# Mutating a nanobody against L-dopachrome isomerase

Target, L-dopachrome isomerase from Eubacteriales: MPFIHVRTSGKISAEQKQELKADFGKQIGLLPGKTEQWLMIQFEEGCGLYFQGNEDPCALLDISVYGGAGSEAYENLTRALSGDIEKVLGIPGNRIYVKYAETEYWGWNKENF

Starting nanobody, numbered sequentially: QVQLVESGGGLVQAGGSLRLSCAASGSEFRILDMGWYRQAPGKQRELVAVIIGSRITDYADSVEGRSTISSDNAKNTVYLQLSSLKPEDTAVYYCNANIYLLTRRRRFPYYWGQGTQVTVSS

The predicted pose of the binder on its target:
């Protein structure tokens, strides 16, 4: 039950969204128990984002996780997703934040897990 | 702390079946998900099946239609029924669980079993 919320100051084309969706789907298995079948992705483009006091291209990946993963799994996922954003959107890695929020409650189809 | 104990591995002929079990034990915990991974010699560990919240199941393509994961919540136990076994299913099978430790707020460690060997002969 992972949710990846991509926020960026730039535009994301339909082709870029498809490419990132495919890449994130392959990478989410770096978190134990997580698969693309249960992955939700939101692309939020054209955001008024400032980093280091300027509007140069930047992104925030805000990732929600049912349960948790170890620090190594998160390190590996951060590396992989940041690489995908850099490759597809051209945003340099030093302007990409990745943040994780863990929760013990997640609902689907009218019930919590 | 929590322990995962696996059982049910062994030697079986191609076309046969096996049932793997994984029991979680310890004090003051809640299971968030449990699953099975496998690792064949020279390969990376791969997901086989997972059950989340005792109701959501997911399967690797290689075992879909030939496997069933289920749980017995009263026993904190998860089962993997494998059928129509093939030589390529030969691997060490590992149980995995994501656990909420009720005495350690917002801590969701993963636990792994020691592994159980499944060998499928032709």
């Amino acid at each position: 039950m992972p949710f990846i919320h991509v926020r960026t100051s730039g535009k994301i084309s339909a082709e870029q969204k498809q490419e990132l969706k495919a890449d994130f789907g392959k990478q989410i298995g770096l978190l134990p128990g997580k698969t693309e079948q249960w992955l939700m992705i939101q692309f939020e483009e054209g955001c008024g984002l400032y980093f280091q006091g300027n509007e140069d291209p930047c992104a925030l990946l805000d990732i929600s996780v049912y349960g948790g993963a170890g620090s190594e799994a998160y390190e590996n996922l951060t590396r992989a997703l940041s690489g995908d954003i850099e490759k597809v959107l051209g945003i340099p890695g030093n302007r990409i934040y990745v943040k994780y929020a863990e929760t013990e409650y997640w609902g689907w189809n009218k019930e919590n897990f | 702390q929590v322990q995962l104990v696996e059982s049910g591995g062994g030697l079986v002929q191609a076309g046969g079946s096996l049932r793997l079990s994984c029991a979680a034990s310890g004090s003051e915990f809640r299971i968030l998900d449990m699953g099975w991974y496998r690792q064949a010699p020279g390969k990376q560990r791969e997901l086989v099946a997972v059950i989340i919240g005792s109701r959501i199941t997911d399967y690797a393509d290689s075992v879909e239609g030939r496997s069933t994961i289920s749980s017995d919540n009263a026993k904190n136990t998860v089962y993997l029924q494998l059928s129509s076994l093939k030589p390529e299913d030969t691997a060490v099978y590992y149980c995995n669980a994501n656990i909420y430790l009720l005495t350690r707020r917002r801590r969701f460690p993963y636990y792994w079993g020691q592994g159980t060997q499944v060998t499928v002969s032709s």

All structures and binding effects described here are computed predictions, and none has been measured.

## R30I, N98S, Y100P and F108L

What happens when the binder takes R30I in CDR1 with N98S, Y100P and F108L in CDR3?

Result: Predicted affinity is far lower, so the starting design stays. Originally, R30 hydrogen-bonds to the backbone of target E104 and F113, while N98, Y100 and F108 together cover target G67, G68 and E102–E104. The mutant cannot be placed reliably, and no single mutation can be blamed.

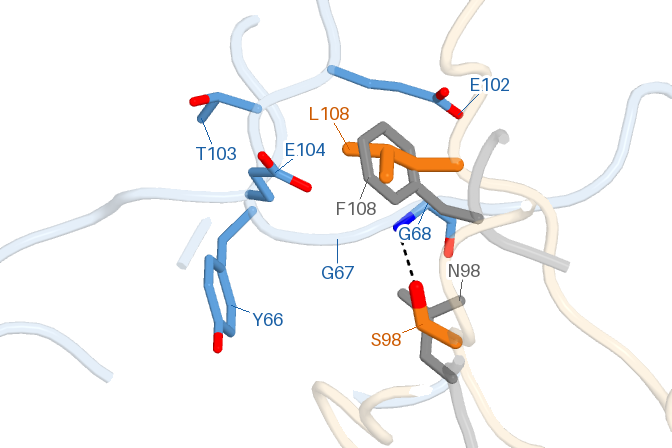
F108L and N98S near target G67, G68 and E102–E104, with old side chains gray, new ones orange and target residues blue. Dashes in these pictures mark polar contacts in a single prediction; only those that persist from model to model count as bonds in the text.

## L32I and L101D

How do L32I in CDR1 and L101D in CDR3 fare?

Result: This design is predicted to bind better, and both mutations carry forward. Isoleucine, branching closer to the backbone, keeps leucine's contact with target Y66 and adds G67. Binder position 101 makes no lasting contact either way. Closer packing may outweigh the backbone hydrogen bond that binder R30 and R55 each lose, though neither mutation is tested alone.

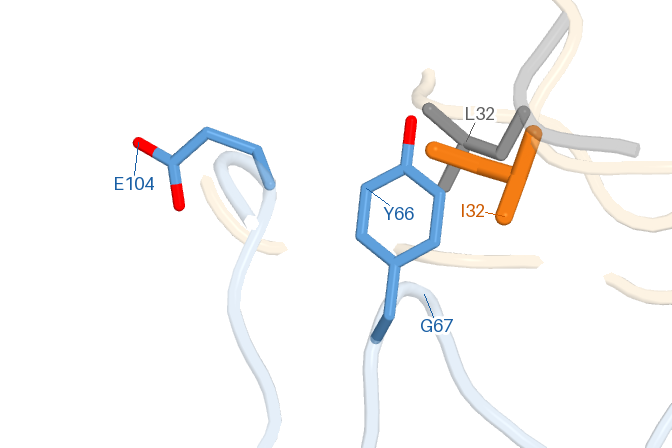
L32I beside target Y66 and G67.

## I32S, D58S and F108N

What follows from the small polar replacements I32S, D58S and F108N?

Result: A much weaker binder is expected, and the mutations are dropped. They remove hydrophobic packing at binder positions 32 and 108, plus the CDR2 aspartate that hydrogen-bonds to target T35. Any of these losses could matter, but the modelled complex is too uncertain to say.

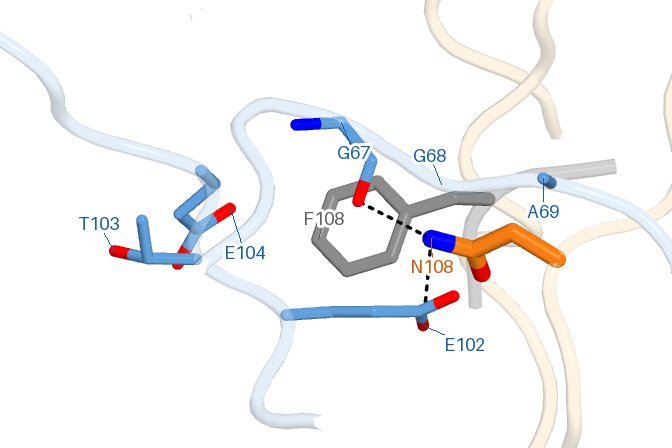
F108N near target G67–A69 and E102–E104.

## N98H and Y100H

Do two CDR3 histidines, N98H and Y100H, help or hurt?

Result: The pair is predicted to bind far worse and is discarded. H98 still hydrogen-bonds to the backbone of target G68, and H100 still lies against target E104. Binder F108 loses contact with target T103, but that hardly explains so large a drop.

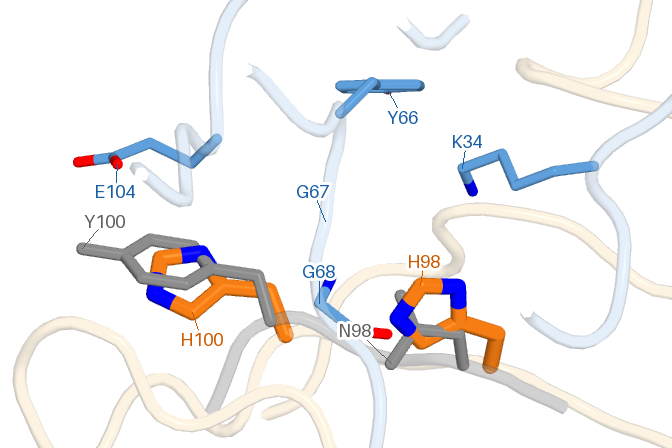
N98H and Y100H near target G67, G68 and E104.

## F108H

What does F108H do on its own?

Result: Predicted affinity is lower, so phenylalanine stays. Histidine covers the same target residues, G67, G68 and E102–E104, and adds hydrogen bonds to both glutamates. These bonds may not repay the cost of stripping water from a more polar ring.

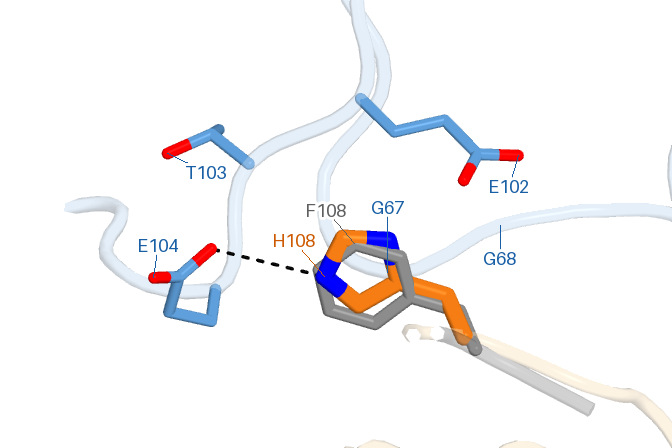
F108H against target G67, G68 and E102–E104.

## F108I

How does a branched hydrophobic replacement, F108I, compare?

Result: It is a far poorer predicted binder and is rejected. No dependable binding geometry emerges. Hydrophobicity alone seems insufficient: phenylalanine's flat ring probably fits the exposed backbone of target G67 and G68 better than a branched chain does.

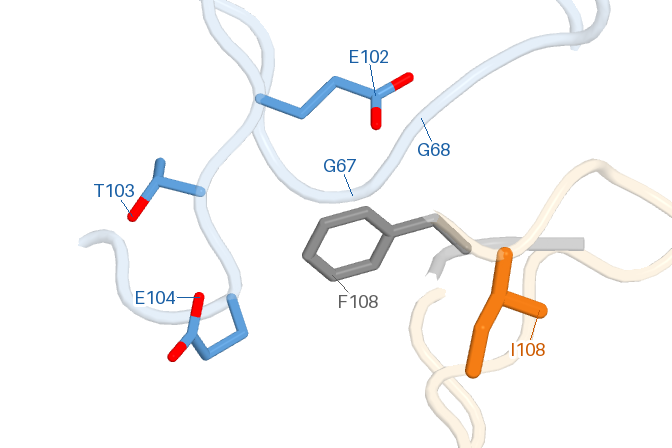
F108I near target G67, G68 and E102–E104.

## I56F

What is the effect of I56F in CDR2?

Result: The design is expected to be a stronger binder, and F56 is kept. Both side chains touch target W38, W108 and F113. With the partners unchanged, the likely explanation is that a larger, aromatic side chain fills this aromatic cluster more fully.

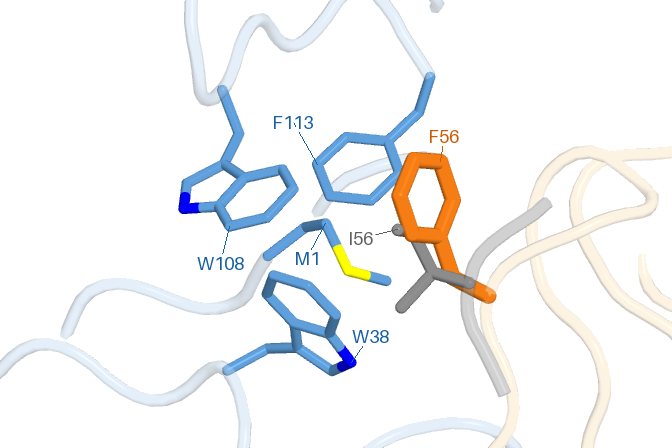
I56F among target W38, W108 and F113.

## Y100L, T103S and P109Y

How does the binder respond to Y100L, T103S and P109Y in CDR3?

Result: Predicted affinity is about the same, so the best design so far stands. Leucine rests against target E104 as tyrosine does, suggesting the ring is dispensable. Binder positions 103 and 109 have no stable target contact before or after.

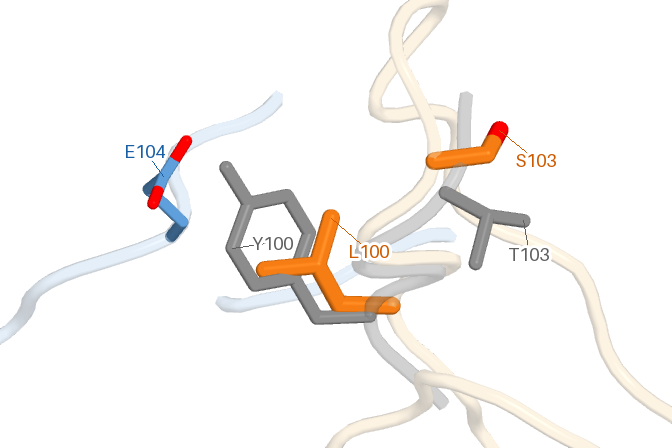
Binder mutations Y100L and T103S, with target E104.

## R55K, Y100L and Y110S

What if R55K in CDR2 joins Y100L and Y110S in CDR3?

Result: The design is predicted to bind about equally well and is not adopted. K55 preserves the salt bridge to target E111, and L100 the contact with target E104. S110 gives up tyrosine's packing against target P32 and only grazes A69 and G70. Meanwhile, binder N98 moves its hydrogen bond from the backbone of target G68 to that of P32, possibly compensating.

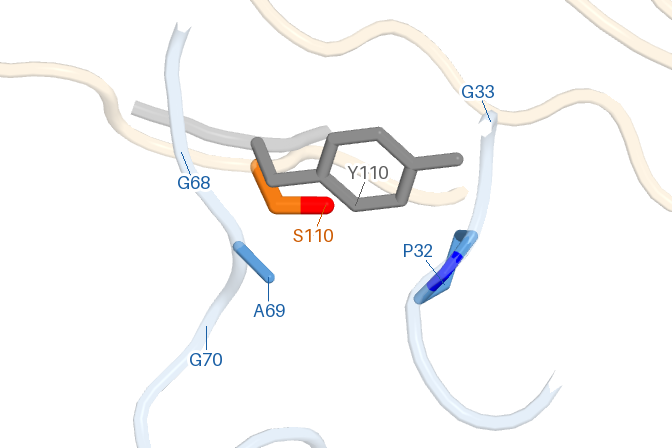
Y110S near target P32, A69 and G70.

## E28D, D33S, R105S and Y110S

What comes of combining E28D and D33S in CDR1 with R105S and Y110S in CDR3?

Result: Predicted affinity is higher, and all four mutations carry forward. D33S gives up a salt bridge to target K34, leaving only a glancing contact with target G33. S110 settles against target A69 instead of P32, and binder N98 again switches to the P32 backbone. Binder positions 28 and 105 form no persistent contacts. A similar rearrangement brings no gain in the previous design, so the contacts leave the cause unresolved.

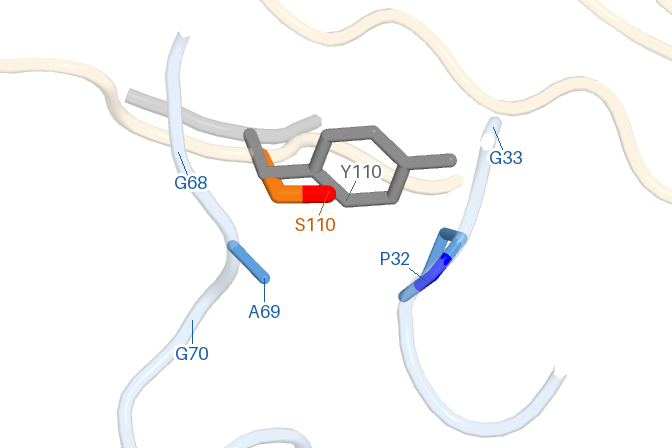
Y110S with target P32, G68 and A69.

## R55K

What does R55K do alone?

Result: Predicted affinity is essentially unchanged, and arginine stays. Lysine retains the salt bridge to target E111 but loses arginine's hydrogen bond to the backbone of target N112. The positive charge appears to matter more than that extra bond.

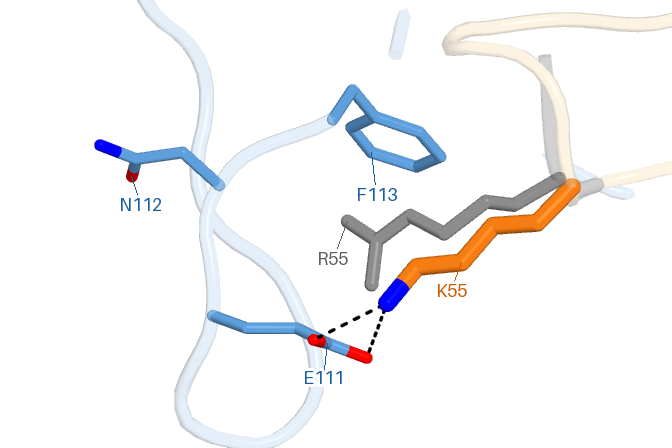
R55K beside target E111 and N112.

## I32L, F108W and S110T

How does the reversal I32L fare alongside F108W and S110T?

Result: This design is expected to be a much weaker binder and is set aside. L32 loses target G67, the new tryptophan loses target G68, and binder R30 loses its hydrogen bonds to target Y66 and E104. T110 and N98 gain bonds to the G68 backbone, apparently not enough. The bulkier ring may disturb the fit, but its effect is not isolated.

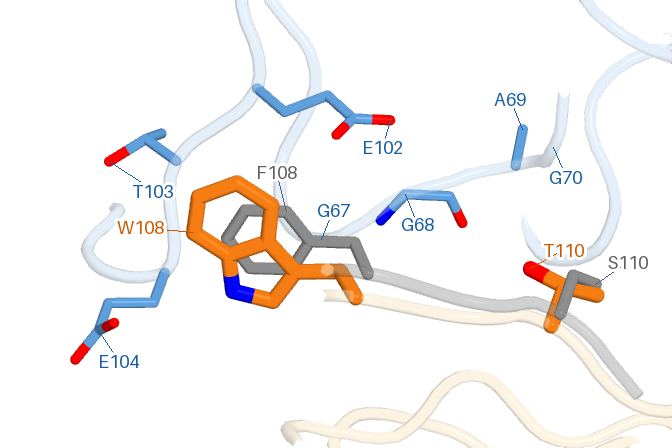
F108W and S110T near target G67–G70 and E102–E104.

## N98W

What happens with N98W in CDR3?

Result: The mutant is predicted to bind far worse, so N98 remains. Asparagine's small amide hydrogen-bonds to the backbone of target P32. Tryptophan probably crowds this site, although there is no trustworthy model of the complex to confirm it.

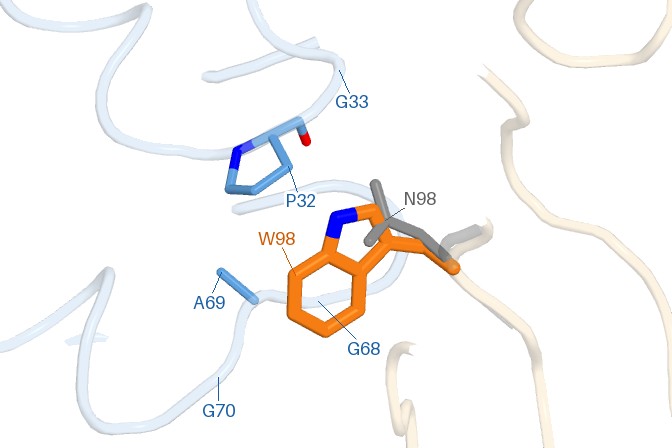
N98W near target P32, G33 and G68.

## Y100L, R104K and S110Y

Where do Y100L, R104K and the reversal S110Y leave the binder?

Result: It is a poorer predicted binder than the best design so far, which stays. Y110 touches more of the target, spanning P32, A69 and G70, but binder N98 returns to target G68, and binder D58 loses hydrogen bonds to target Q37 and W38. L100 still meets target E104, while binder position 104 has no consistent partner. Serine may suit position 110 better, though the other mutations could contribute.

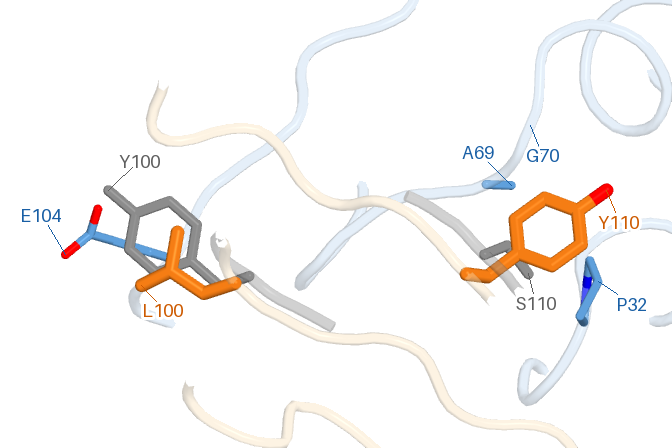
S110Y and Y100L with target P32, A69, G70 and E104.

## R30F, I32S, F108Y and S110L

What do R30F and I32S in CDR1 do together with F108Y and S110L in CDR3?

Result: Predicted affinity is much lower, and none is kept. Phenylalanine cannot reproduce arginine's side-chain hydrogen bonding near target Y66 and E104, and serine offers less surface to target Y66 and G67. Binder positions 108 and 110 both grow. With the binder's placement uncertain, these remain only possible causes.

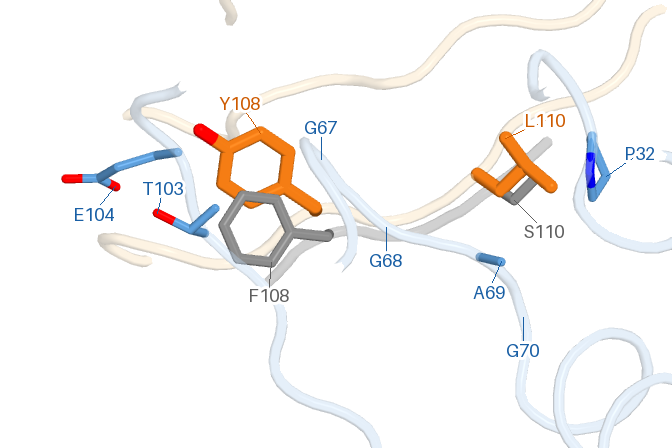
F108Y and S110L near target G67–G70, T103 and E104.

## R55K, Y100L and P109Y

How do R55K, Y100L and P109Y behave in combination?

Result: The design is predicted to bind better, and all three are kept. K55 holds the salt bridge to target E111 while losing the N112 bond, L100 stays against target E104, and Y109 makes no lasting contact. Binder R106 gains a salt bridge to target E104, which may explain the improvement. Each mutation appears earlier without a gain, so the benefit seems to depend on context.

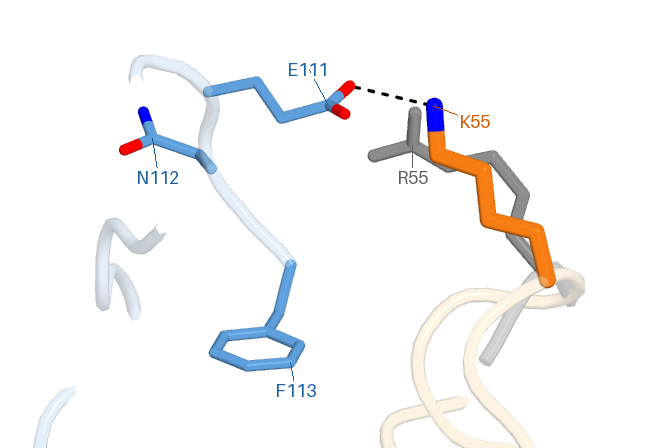
R55K with target E111, N112 and F113.

## What this target wants from a binder

This last design is the best overall and is predicted to bind far better than the start. It carries E28D, L32I, D33S, R55K, I56F, Y100L, L101D, R105S, P109Y and Y110S.

Final sequence: QVQLVESGGGLVQAGGSLRLSCAASGSDFRIISMGWYRQAPGKQRELVAVIIGSKFTDYADSVEGRSTISSDNAKNTVYLQLSSLKPEDTAVYYCNANILDLTRSRRFYSYWGQGTQVTVSS

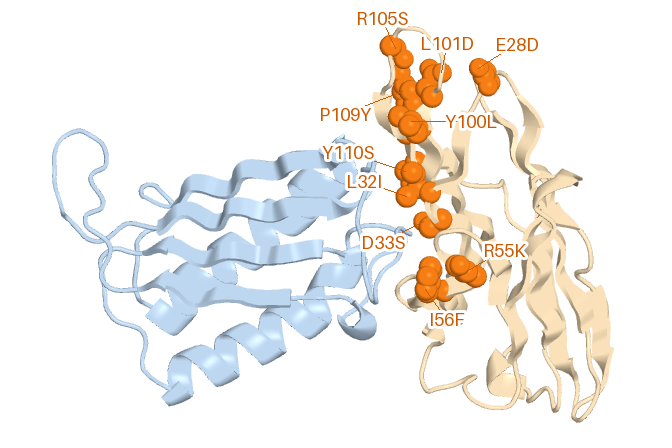
The final complex, with the target pale blue, the binder pale orange and mutated side chains as orange spheres.

The predictions most clearly favor two binder phenylalanines: F56 among target W38, W108 and F113, and F108 across target G67, G68 and E102–E104. They also favor a compact asparagine at binder position 98, bonded to the target backbone.

Either lysine or arginine at binder position 55 can pair with target E111. Evidence from combined mutations more tentatively supports binder R30 and I32 near target Y66, leucine or tyrosine at 100 and arginine at 106 beside target E104, D58 at target T35, and a small serine at 110.

The predictions disfavor histidine or isoleucine at binder position 108, bulky rings at 98, and combinations that replace hydrophobic contacts with small polar side chains. Extra hydrogen bonds alone do not make a better predicted binder.